# Designing an antibody Fv against ribosomal protein uL3c

The binder covers a patch of loops and short helical segments on large ribosomal subunit protein uL3c (RPL3) from Bigelowiella natans. This surface offers exposed loop backbone, with a cluster of arginines on one side and a glutamate beside hydrophobic residues on the other. Nothing here has been measured: the structures and all effects on binding are computed predictions.

Target sequence: AAAARASSSALVALPGGRMIEVPHMTKDYRDVKVCSRQRKWEIREHMRDPIKMGLMGTKAGMTTYYDDEGIAHPVTVIALEAGNVVTQVKTKETDGYDAVQLAYKETRDRTIPWPERQHLRKHGNVKAMKHLKEFKIADVSEFTPGQQLKAEELFEVGDLVDVSGTSSGKGFQGSIRRWGMKRGPMSHGSKSHRQHGSIGCSATPSRVYKGLKMAGRMGNERKTVKKLPVMMVNDEEKYIVVRGSVPGKKGTIVELRPTKIVGKHC

Starting Fv: VH: QVQLVQSGAEVKKPGASVKVSCKASGYTFTDYYMHWVRQAPGQGLEWMGYINPTGGYEKYNEKFKGKATMTSDTSASTAYMELSSLRSDDTAVYYCARGDLWEGYFDYWGQGTTVTVSS VL: DIVMTQSPSTLSASVGDRVTITCKASQSIDSYVAWYQQKPGKAPKLLISDASSLQSGVPSRFSGSGSGTEFTLTISSLQPDDFATYFCQQYDESPYTFGQGTKLEIK

Predicted structure:
């Protein structure tokens, strides 16, 4: 029998207010491969693996995980909200490349434009979903429109994943923050200090972007945090736990993909 | 003509399980979600969840999560609902109902299956 | 969850009467309301969808109205066949929920 371990848990709020218990120090993770100095052979072996399917999730929060040696590790809980349903399956013959489109996060039908509703109906009769994302993978033959993806079938504890998401937004800012521009002749303490063209209520940021060094977003860019070990997968309670932090704040939609490039460390 | 025909009444003891079937005819089974609705004796209607026959996507009312399991067999045009760990308060009439993808109202209903749980 | 509250719980009326059943939602649900009729021992029958759209084969004496949070089902001239229990249902968001029912009885 496995040795008994002291257990504790932390409550993490999922979107919609449902609370789950994520255990602390509850399991022996001897087979979890934590990044260390990499051997060239291991890296080259992984690079030969075909690209496998991923999932979408929602950043739910962070907590602490203690390994067998009592060392605390920050972990991120990623909720699996309603969705992860295959829609369009693209093949090299039909679309010029192999990909699986995934729908995530059920929403009310009225929030989806008619053309997108028809797309979902055509490709698996899928409920209205907030997010559609394409995953380019090596083999699409196992996936059919309408198929519900299960995290436990795709990921195991110890797998390395790349987590992509939109970084924490800072909103539209004046040129000073984004481009490092000086405040020069616009050093008055009014709203006009941030203006290159117009920042008044009639100007739109999108039109300003045609200028070279115009105001733009800081943050709000796609970022991928690579080589995060999967610590737990639970399809019944709808979450995945990865070691480390992921892009964005609580509530950010993230994409989990199997790591392709391991590099010189995990 | 659209028709939903459910399996017959069941009497079960507490702790048992039951599987109710709902055979659809008169339409393309995979074009519509199948919903399940329960009605306890003398009570109102409760939506239990649905299944998409295409691909098996399921959604449950949180109240019945862990109690009900919904499946379908597209080759037989039949939806199933299994209730586990039956208790006396699971005594009810269980209906299958057809729902459109975009509309969550139920235009066709099965005749209902009475499940009675008694010792 | 969106709570649908029907009133009255029981309504006594005579043939030929005009009756009105009210359903109130705990939040705005636009027009995503359906009404059902259920006779003893039978499955519910859809009468109205989209708050006011009468289903095929349903007598024109039935009508529905409302939007947002308050909705009504009206029977303009009650017939003997109309004595049944009536339910409203919202389908704006999951979980879909029903009102508690209104039993329409002969006076």
């Amino acid at each position: 029998a496995a040795a008994a371990r002291a257990s504790s848990s932390a409550l993490v709020a999922l979107p919609g207010g449902r609370m789950i218990e994520v255990p602390h120090m509850t399991k022996d993770y001897r087979d979890v491969k934590v990044c260390s100095r990499q051997r060239k052979w291991e890296i080259r072996e992984h690079m030969r693996d075909p690209i496998k399917m991923g999932l979408m999730g929602t950043k739910a929060g962070m907590t602490t995980y203690y390994d067998d040696e009592g060392i605390a590790h920050p972990v991120t809980v990623i909720a699996l909200e309603a969705g992860n349903v295959v829609t369009q399956v693209k093949t090299k013959e039909t679309d010029g490349y192999d990909a699986v489109q995934l729908a995530y996060k059920e929403t009310r039908d009225r929030t989806i434009p008619w053309p997108e509703r028809q797309h979902l109906r055509k490709h698996g009769n899928v409920k209205a979903m907030k997010h559609l994302k394409e995953f380019k993978i090596a083999d699409v033959s196992e996936f059919t429109p309408g198929q519900q993806l299960k995290a436990e079938e795709l990921f195991e504890v110890g797998d390395l994943v790349d987590v992509s998401g939109t970084s924490s937004g800072k909103g539209f800012q004046g040129s000073i923050r984004r481009w490092g521009m000086k405040r020069g002749p616009m050093s008055h303490g009014s709203k006009s200090h941030r203006q290159h063209g117009s920042i008044g209520c009639s100007a739109t940021p999108s039109r300003v972007y045609k200028g070279l060094k115009m105001a733009g977003r800081m943050g709000n860019e796609r970022k991928t945090v690579k080589k995060l070990p999967v610590m737990m997968v639970n399809d019944e309670e709808k979450y995945i736990v990865v070691r480390g932090s992921v892009p964005g704040k609580k509530g950010t939609i993230v994409e989990l993909r199997p790591t392709k490039i391991v590099g010189k460390h995990c | 003509q659209v028709q939903l025909v459910q399996s017959g009444a069941e009497v079960k003891k507490p702790g048992a399980s039951v599987k109710v079937s709902c055979k659809a005819s008169g339409y393309t089974f995979t074009d519509y979600y199948m919903h399940w609705v329960r009605q306890a004796p003398g009570q109102g209607l409760e939506w239990m969840g649905y299944i998409n026959p295409t691909g098996g996507y399921e959604k449950y009312n949180e109240k019945f999560k862990g109690k009900a399991t919904m499946t379908s067999d597209t080759s037989a045009s039949t939806a199933y609902m299994e209730l586990s760990s039956l208790r006396s308060d699971d005594t009810a009439v269980y209906y299958c109902a057809r729902g459109d993808l975009w509309e969550g109202y139920f235009d066709y209903w099965g005749q209902g299956t009475t499940v009675t749980v008694s010792s | 969850d969106i709570v649908m509250t029907q009133s009255p719980s029981t309504l006594s009326a005579s043939v030929g009467d005009r009756v009105t059943i009210t359903c109130k939602a705990s939040q705005s649900i636009d027009s995503y309301v359906a009404w059902y009729q259920q006779k003893p021992g039978k499955a519910p029958k859809l009468l109205i969808s989209d708050a006011s759209s009468l289903q095929s084969g349903v007598p024109s004496r039935f009508s529905g109205s409302g939007s947002g949070t308050e909705f009504t089902l009206t029977i303009s001239s009650l017939q003997p066949d109309d004595f049944a229990t009536y339910f409203c249902q919202q389908y704006d968001e999951s979980p879909y929920t029903f009102g508690q029912g209104t039993k329409l009885e002969i006076k």

H: and L: mark the binder's heavy and light chains, and unprefixed residues belong to the target. Numbering runs sequentially along each chain and follows no antibody scheme.

At the start, H:Tyr33, H:Asn52 and H:Leu101 grip the target loop from Gly124 to Lys127, while H:Tyr50, H:Tyr57 and H:Lys59 surround Glu106. Acidic residues from both chains meet the arginines. Each design is made from, and compared with, the best so far, called the reference.

## 1. H:Asp100, H:Glu103 and L:Gln55

With glutamate in place of H:Asp100, serine in place of H:Glu103 and glutamate in place of L:Gln55, predicted affinity is probably lost. The longer acid at H:100 keeps the salt bridge to Arg121. H:Ser103 grazes Asp109, as the glutamate does, and also Lys127, while L:55 makes no lasting contact either way. These contacts offer no clear explanation, and the starting Fv remains the reference.

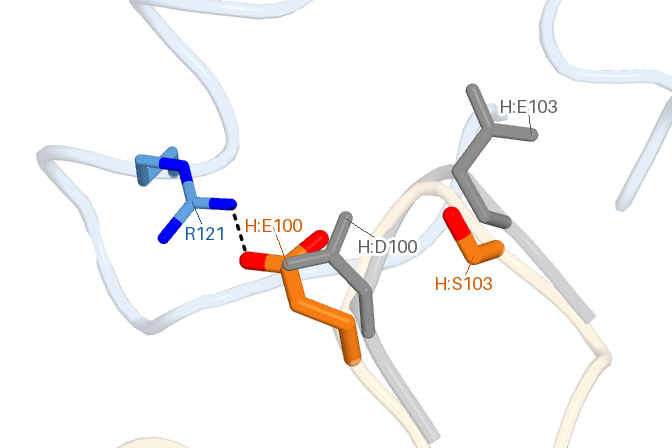
Glutamate at H:100 and serine at H:103 with Arg121, showing old side chains in gray, new ones in orange and the target in blue. Each close-up shows one of several predicted models, with close polar atoms joined by dashes; only those that persist from model to model count as bonds in the text.

## 2. H:Glu103 and L:Glu93

The design with asparagine in place of H:Glu103 and glutamine in place of L:Glu93 looks, in the model, like a far worse binder than the reference. L:Glu93 originally lies against Arg108, and H:Glu103 only brushes Asp109. Removing both negative charges may weaken attraction to this basic surface, but the new complex is too uncertain to interpret. Neither change is kept.

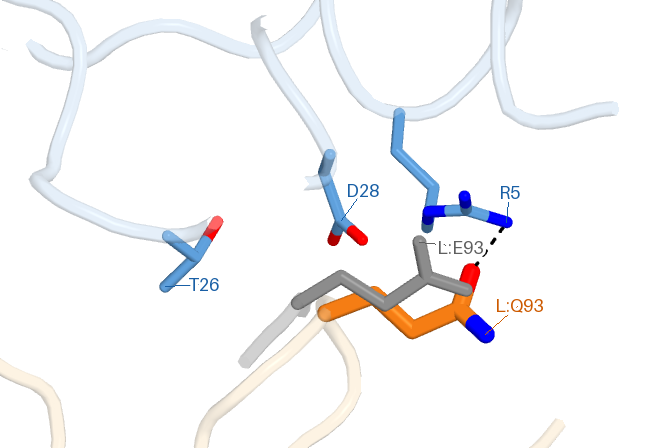
Glutamine at L:93 with Arg5, Thr26 and Asp28, the old binder superposed on the new pose.

## 3. H:Lys59 and H:Lys65

Against the reference, arginine in place of both H:Lys59 and H:Lys65 raises predicted affinity. H:Arg59 keeps the salt bridge to Glu106 and also reaches Ala82. In the framework, H:Lys65 merely sits near the like charge of Arg18. Arginine there has the same neighbour but packs against it, hydrogen-bonds to the Glu236 backbone and pairs with Glu237.

The broad, flat guanidinium group can stack and donate hydrogen bonds at once, which plausibly helps, although neither position is tested alone. Both changes carry forward.

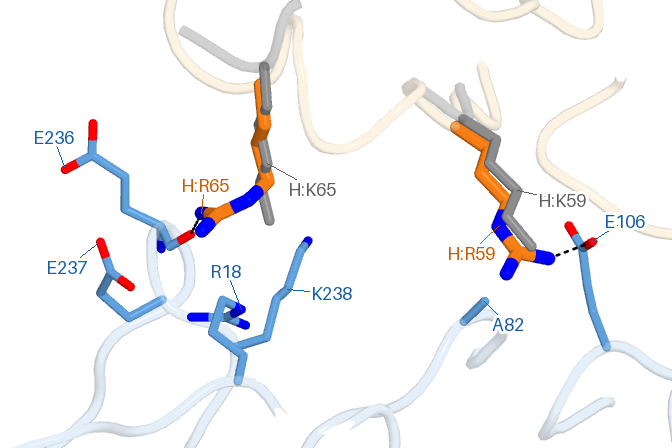
Arginines at H:59 and H:65 with Arg18, Ala82, Glu106, Glu236 and Glu237.

## 4. H:Tyr33, H:Tyr57, H:Leu101, H:Trp102 and L:Asp92

Given leucine in place of H:Tyr33, valine in place of H:Tyr57, tyrosine in place of H:Leu101, glutamine in place of H:Trp102 and arginine in place of L:Asp92, binding is expected to fall far short of the reference.

In the reference, H:Tyr33 hydrogen-bonds to the backbone of Asn125 and Lys127, and H:Leu101 nestles against the same loop. H:Tyr57 covers Val85 and Met129 while bonding to Glu106, H:Trp102 lies against Arg117 and Arg121, and L:Asp92 pairs with Arg108. Lost rings, added bulk and a reversed charge could each do harm, but no reliable pose emerges to separate them. The changes are dropped.

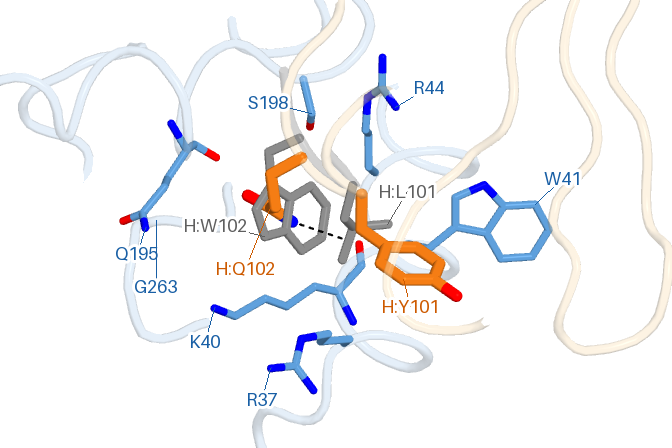
Glutamine at H:102 and tyrosine at H:101 with Arg37, Lys40, Trp41 and Arg44, the old binder superposed on the new pose.

## 5. H:Tyr57, H:Arg59, H:Asp100 and L:Tyr32

Lysine in place of H:Tyr57, phenylalanine in place of H:Arg59, leucine in place of H:Asp100 and glutamate in place of L:Tyr32 lead to a large predicted loss of affinity. Hydrophobic residues cannot reproduce the salt bridges from H:59 to Glu106 and H:100 to Arg121, and lysine lacks the flat packing face of H:Tyr57. L:Tyr32 has only a glancing contact with Arg110 to lose. Any cause is an inference, since the Fv cannot be placed with confidence. Design 3 remains the reference.

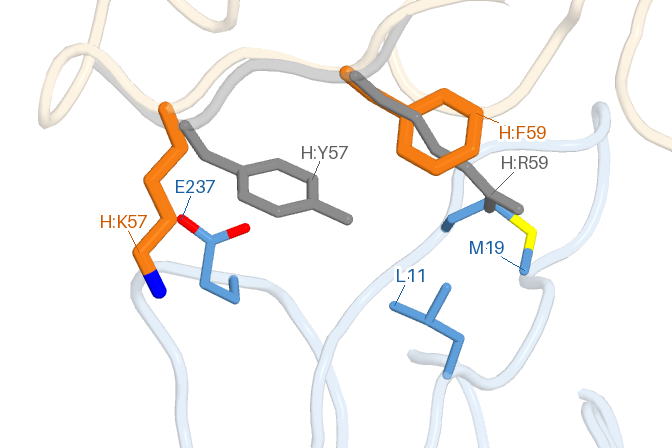
Lysine at H:57 and phenylalanine at H:59 with Leu11, Met19 and Glu237, the old binder superposed on the new pose.

## 6. H:Arg59, H:Arg65, H:Asp100, H:Trp102 and L:Ser94

This design puts lysine in place of H:Arg59 and H:Arg65, glutamate in place of H:Asp100, tyrosine in place of H:Trp102 and threonine in place of L:Ser94. As a result, a little predicted affinity is gained.

H:Tyr102 retains the tryptophan's packing against Asp109, Arg117 and Arg121, adds Lys127 and Ala128, and hydrogen-bonds to the backbone of Arg117 and Val126. H:Glu100 still pairs with Arg121, H:Lys59 keeps Glu106 but leaves Ala82, and L:Thr94 just reaches Glu106. Salt bridges disappear between H:65 and Glu237, H:Glu62 and Arg18, and L:Glu93 and Arg108.

A ring bearing a hydroxyl may suit this backbone-lined site well enough to offset the losses, though its contribution is not isolated. This becomes the reference.

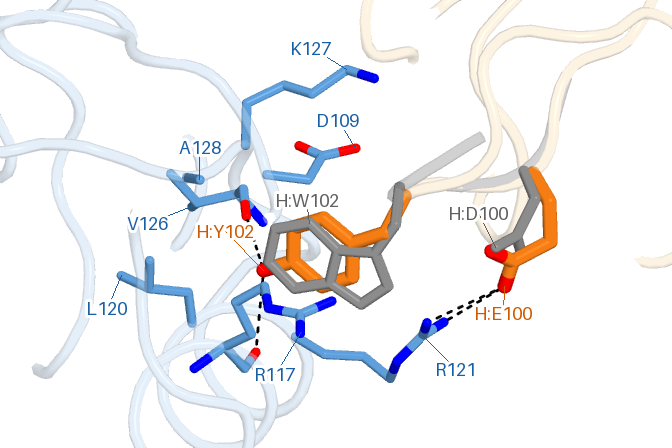
Tyrosine at H:102 and glutamate at H:100 with Asp109, Arg117, Arg121, Val126 and Lys127.

## 7. H:Gly104 and L:Ser28

With serine in place of H:Gly104 and aspartate in place of L:Ser28, the modelled binder looks neither better nor worse than the reference. H:Ser104 adds a hydrogen bond to Lys127, and L:28 goes from skimming Arg110 to bonding with it through backbone. Meanwhile, H:Gly55 loses its main-chain bond to Gln148, so the effects may cancel. Neither change is kept.

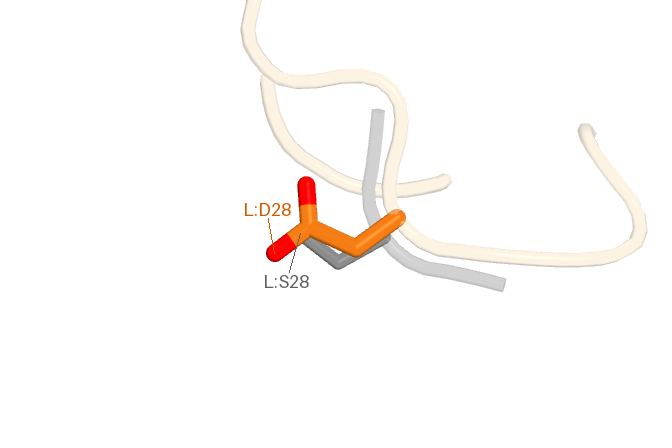
Aspartate in place of L:Ser28.

## 8. H:Asp31, H:Glu103 and L:Ser28

Glutamate in place of H:Asp31, serine in place of H:Glu103 and aspartate in place of L:Ser28 keep predicted affinity near the reference level. H:31 retains its backbone hydrogen bond to Asn125, which presumably depends little on side-chain length. H:103 and L:28 stay at the fringes of Asp109 and Arg110, respectively. Design 6 stands.

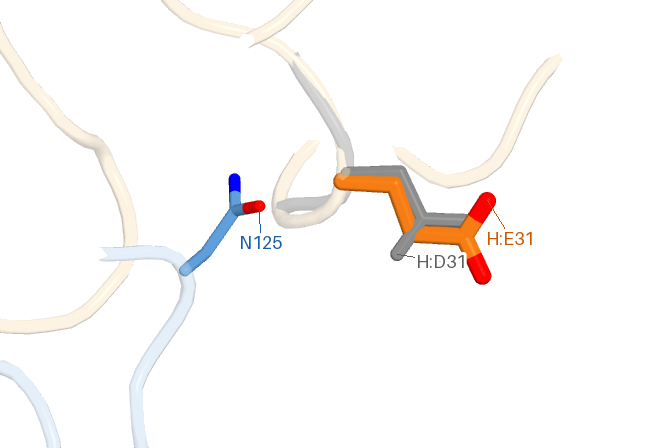
Glutamate at H:31 with Asn125.

## 9. H:Glu103 and L:Thr94

Given serine in place of both H:Glu103 and L:Thr94, predicted binding probably falls short of the reference. The faint contact between L:94 and Glu106 disappears, while H:103 still grazes Asp109. Such small differences do not explain the result, and the reference is unchanged.

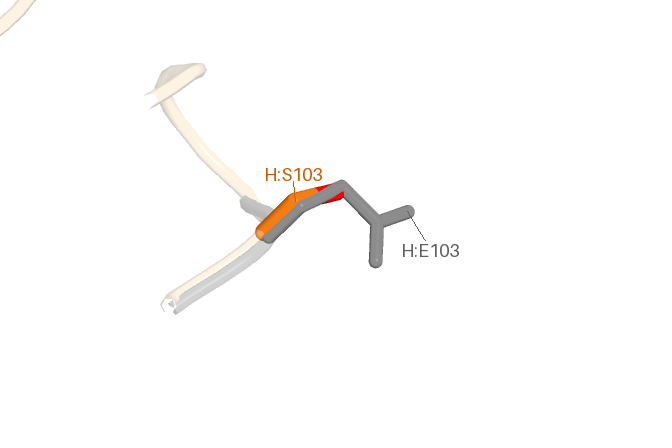
Serine in place of H:Glu103.

## 10. H:Lys59 and L:Thr94

Arginine in place of H:Lys59 and serine in place of L:Thr94 give roughly equal predicted affinity. Arginine again holds Glu106 and reaches Ala82, while L:94 loses touch with Glu106. Elsewhere, L:Asp92 packs against Arg108 and L:Glu93 forms a salt bridge with it. The added contacts bring no clear benefit, and either basic residue seems adequate at H:59. The changes are not kept.

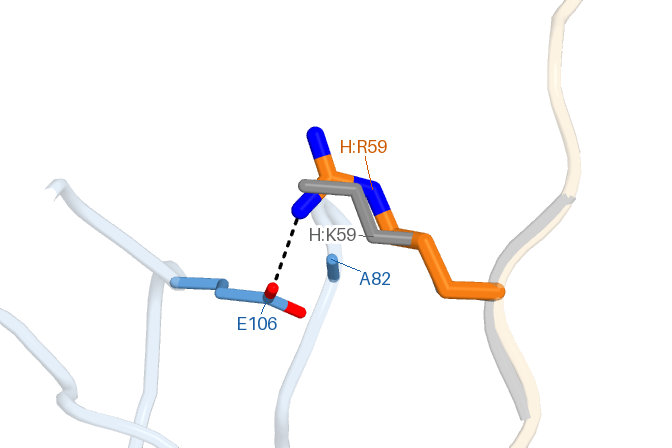
Arginine at H:59 with Ala82 and Glu106.

## 11. H:Asp31, H:Lys65 and H:Glu103

As a result of glutamate in place of H:Asp31, arginine in place of H:Lys65 and serine in place of H:Glu103, predicted affinity makes a slight gain. Where lysine only brushes Glu236 and Lys238, H:Arg65 pairs with Glu237 and lies against Arg18 despite their like charges. The bridge from H:Glu62 to Arg18 returns, and contacts at H:31 and H:103 are unaltered.

Design 8 shares those latter two changes without a gain, which points toward the arginine, although it also differs at L:28. All three changes enter the reference.

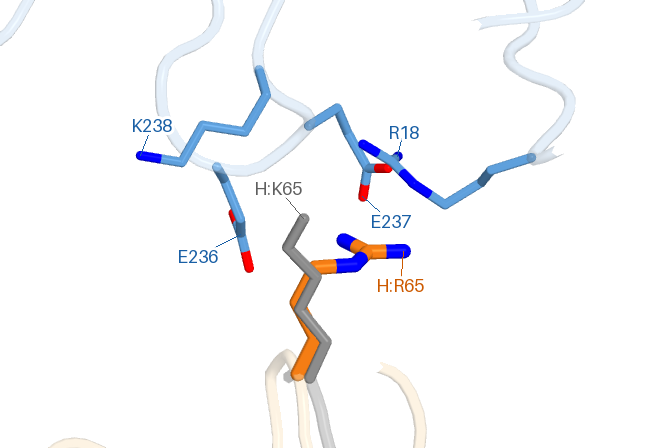
Arginine at H:65 with Arg18, Glu236, Glu237 and Lys238.

## 12. H:Tyr32

The design with histidine in place of H:Tyr32 looks about as good as the reference in predicted binding. Either ring only skims Asn125. Nearby, H:Tyr102 gains a hydrogen bond to the Arg121 backbone while H:Glu100 loses its salt bridge to that residue, possibly an even trade. The tyrosine stays.

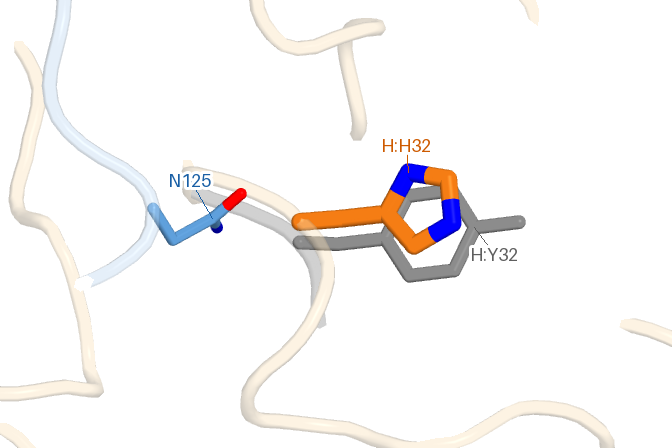
Histidine at H:32 with Asn125.

## 13. H:Tyr33, H:Tyr50 and H:Leu101

Relative to the reference, glutamine in place of H:Tyr33, glutamate in place of H:Tyr50 and arginine in place of H:Leu101 sharply lower predicted affinity. The original residues all pack against Lys127. H:Tyr50 also hydrogen-bonds to Glu106, which an acid would likely repel, and arginine at H:101 would bring positive charge beside Arg121 and Lys127. With no trustworthy pose, these explanations remain tentative. The changes are discarded.

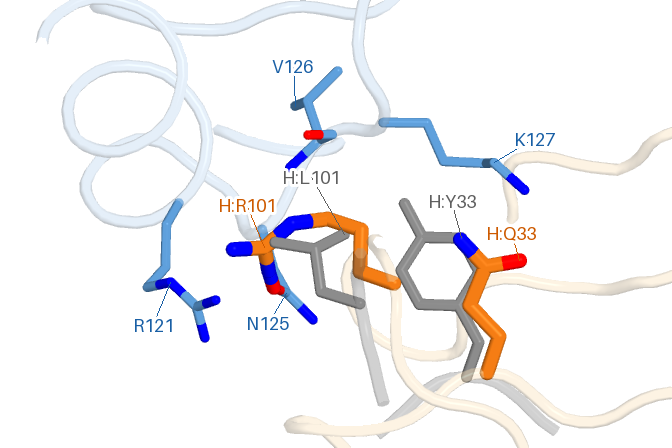
Arginine at H:101 and glutamine at H:33 with Arg121, Asn125, Val126 and Lys127.

## 14. L:Ser28 and L:Thr94

Given aspartate in place of L:Ser28 and serine in place of L:Thr94, the design is expected to roughly equal the reference in binding. The slight contact between L:28 and Arg110 becomes a backbone hydrogen bond, and L:94 still grazes Glu106. H:Tyr57 picks up Gly83 and L:Tyr96 bonds to Lys127, though why these additions yield nothing is unclear. The reference is retained.

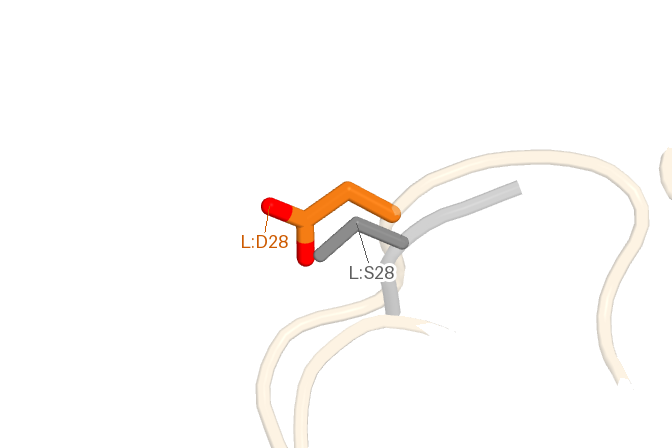
Aspartate in place of L:Ser28.

## What this target wants

Design 11 is the best overall and is predicted to bind far better than the starting Fv. It carries H:Glu31, H:Arg65, H:Glu100, H:Tyr102, H:Ser103 and L:Thr94.

Final Fv: VH: QVQLVQSGAEVKKPGASVKVSCKASGYTFTEYYMHWVRQAPGQGLEWMGYINPTGGYEKYNEKFRGKATMTSDTSASTAYMELSSLRSDDTAVYYCARGELYSGYFDYWGQGTTVTVSS VL: DIVMTQSPSTLSASVGDRVTITCKASQSIDSYVAWYQQKPGKAPKLLISDASSLQSGVPSRFSGSGSGTEFTLTISSLQPDDFATYFCQQYDETPYTFGQGTKLEIK

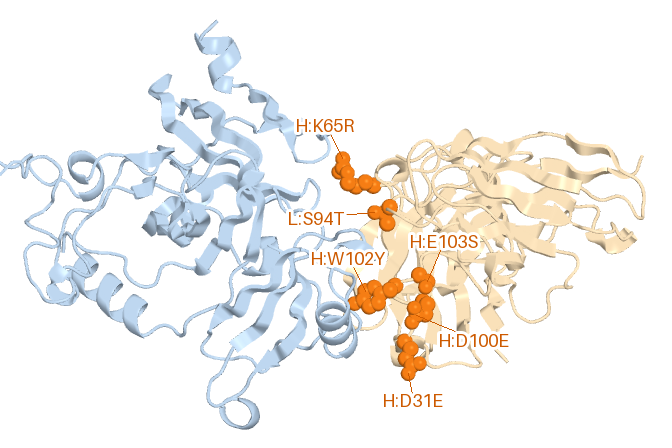
The final complex, with the target pale blue, the binder pale orange and side chains that differ from the start as orange spheres.

The predictions favor tyrosines at H:33, H:50 and H:57 and leucine at H:101, which combine packing with hydrogen bonds around Glu106 and the Asn125 to Lys127 loop. Around that core they favor complementary charge: lysine or arginine at H:59 for Glu106, an acid at H:100 for Arg121, and acids at L:30, L:92 and L:93 for Arg108 and Arg110. Tyrosine at H:102 and arginine at framework position H:65 are the likeliest sources of improvement, though neither is tested alone.

The predictions argue against combinations that strip out the central rings, remove acids facing the arginines or bring like charges into the core. The changes tried at H:31, H:32 and L:28 appear to matter little.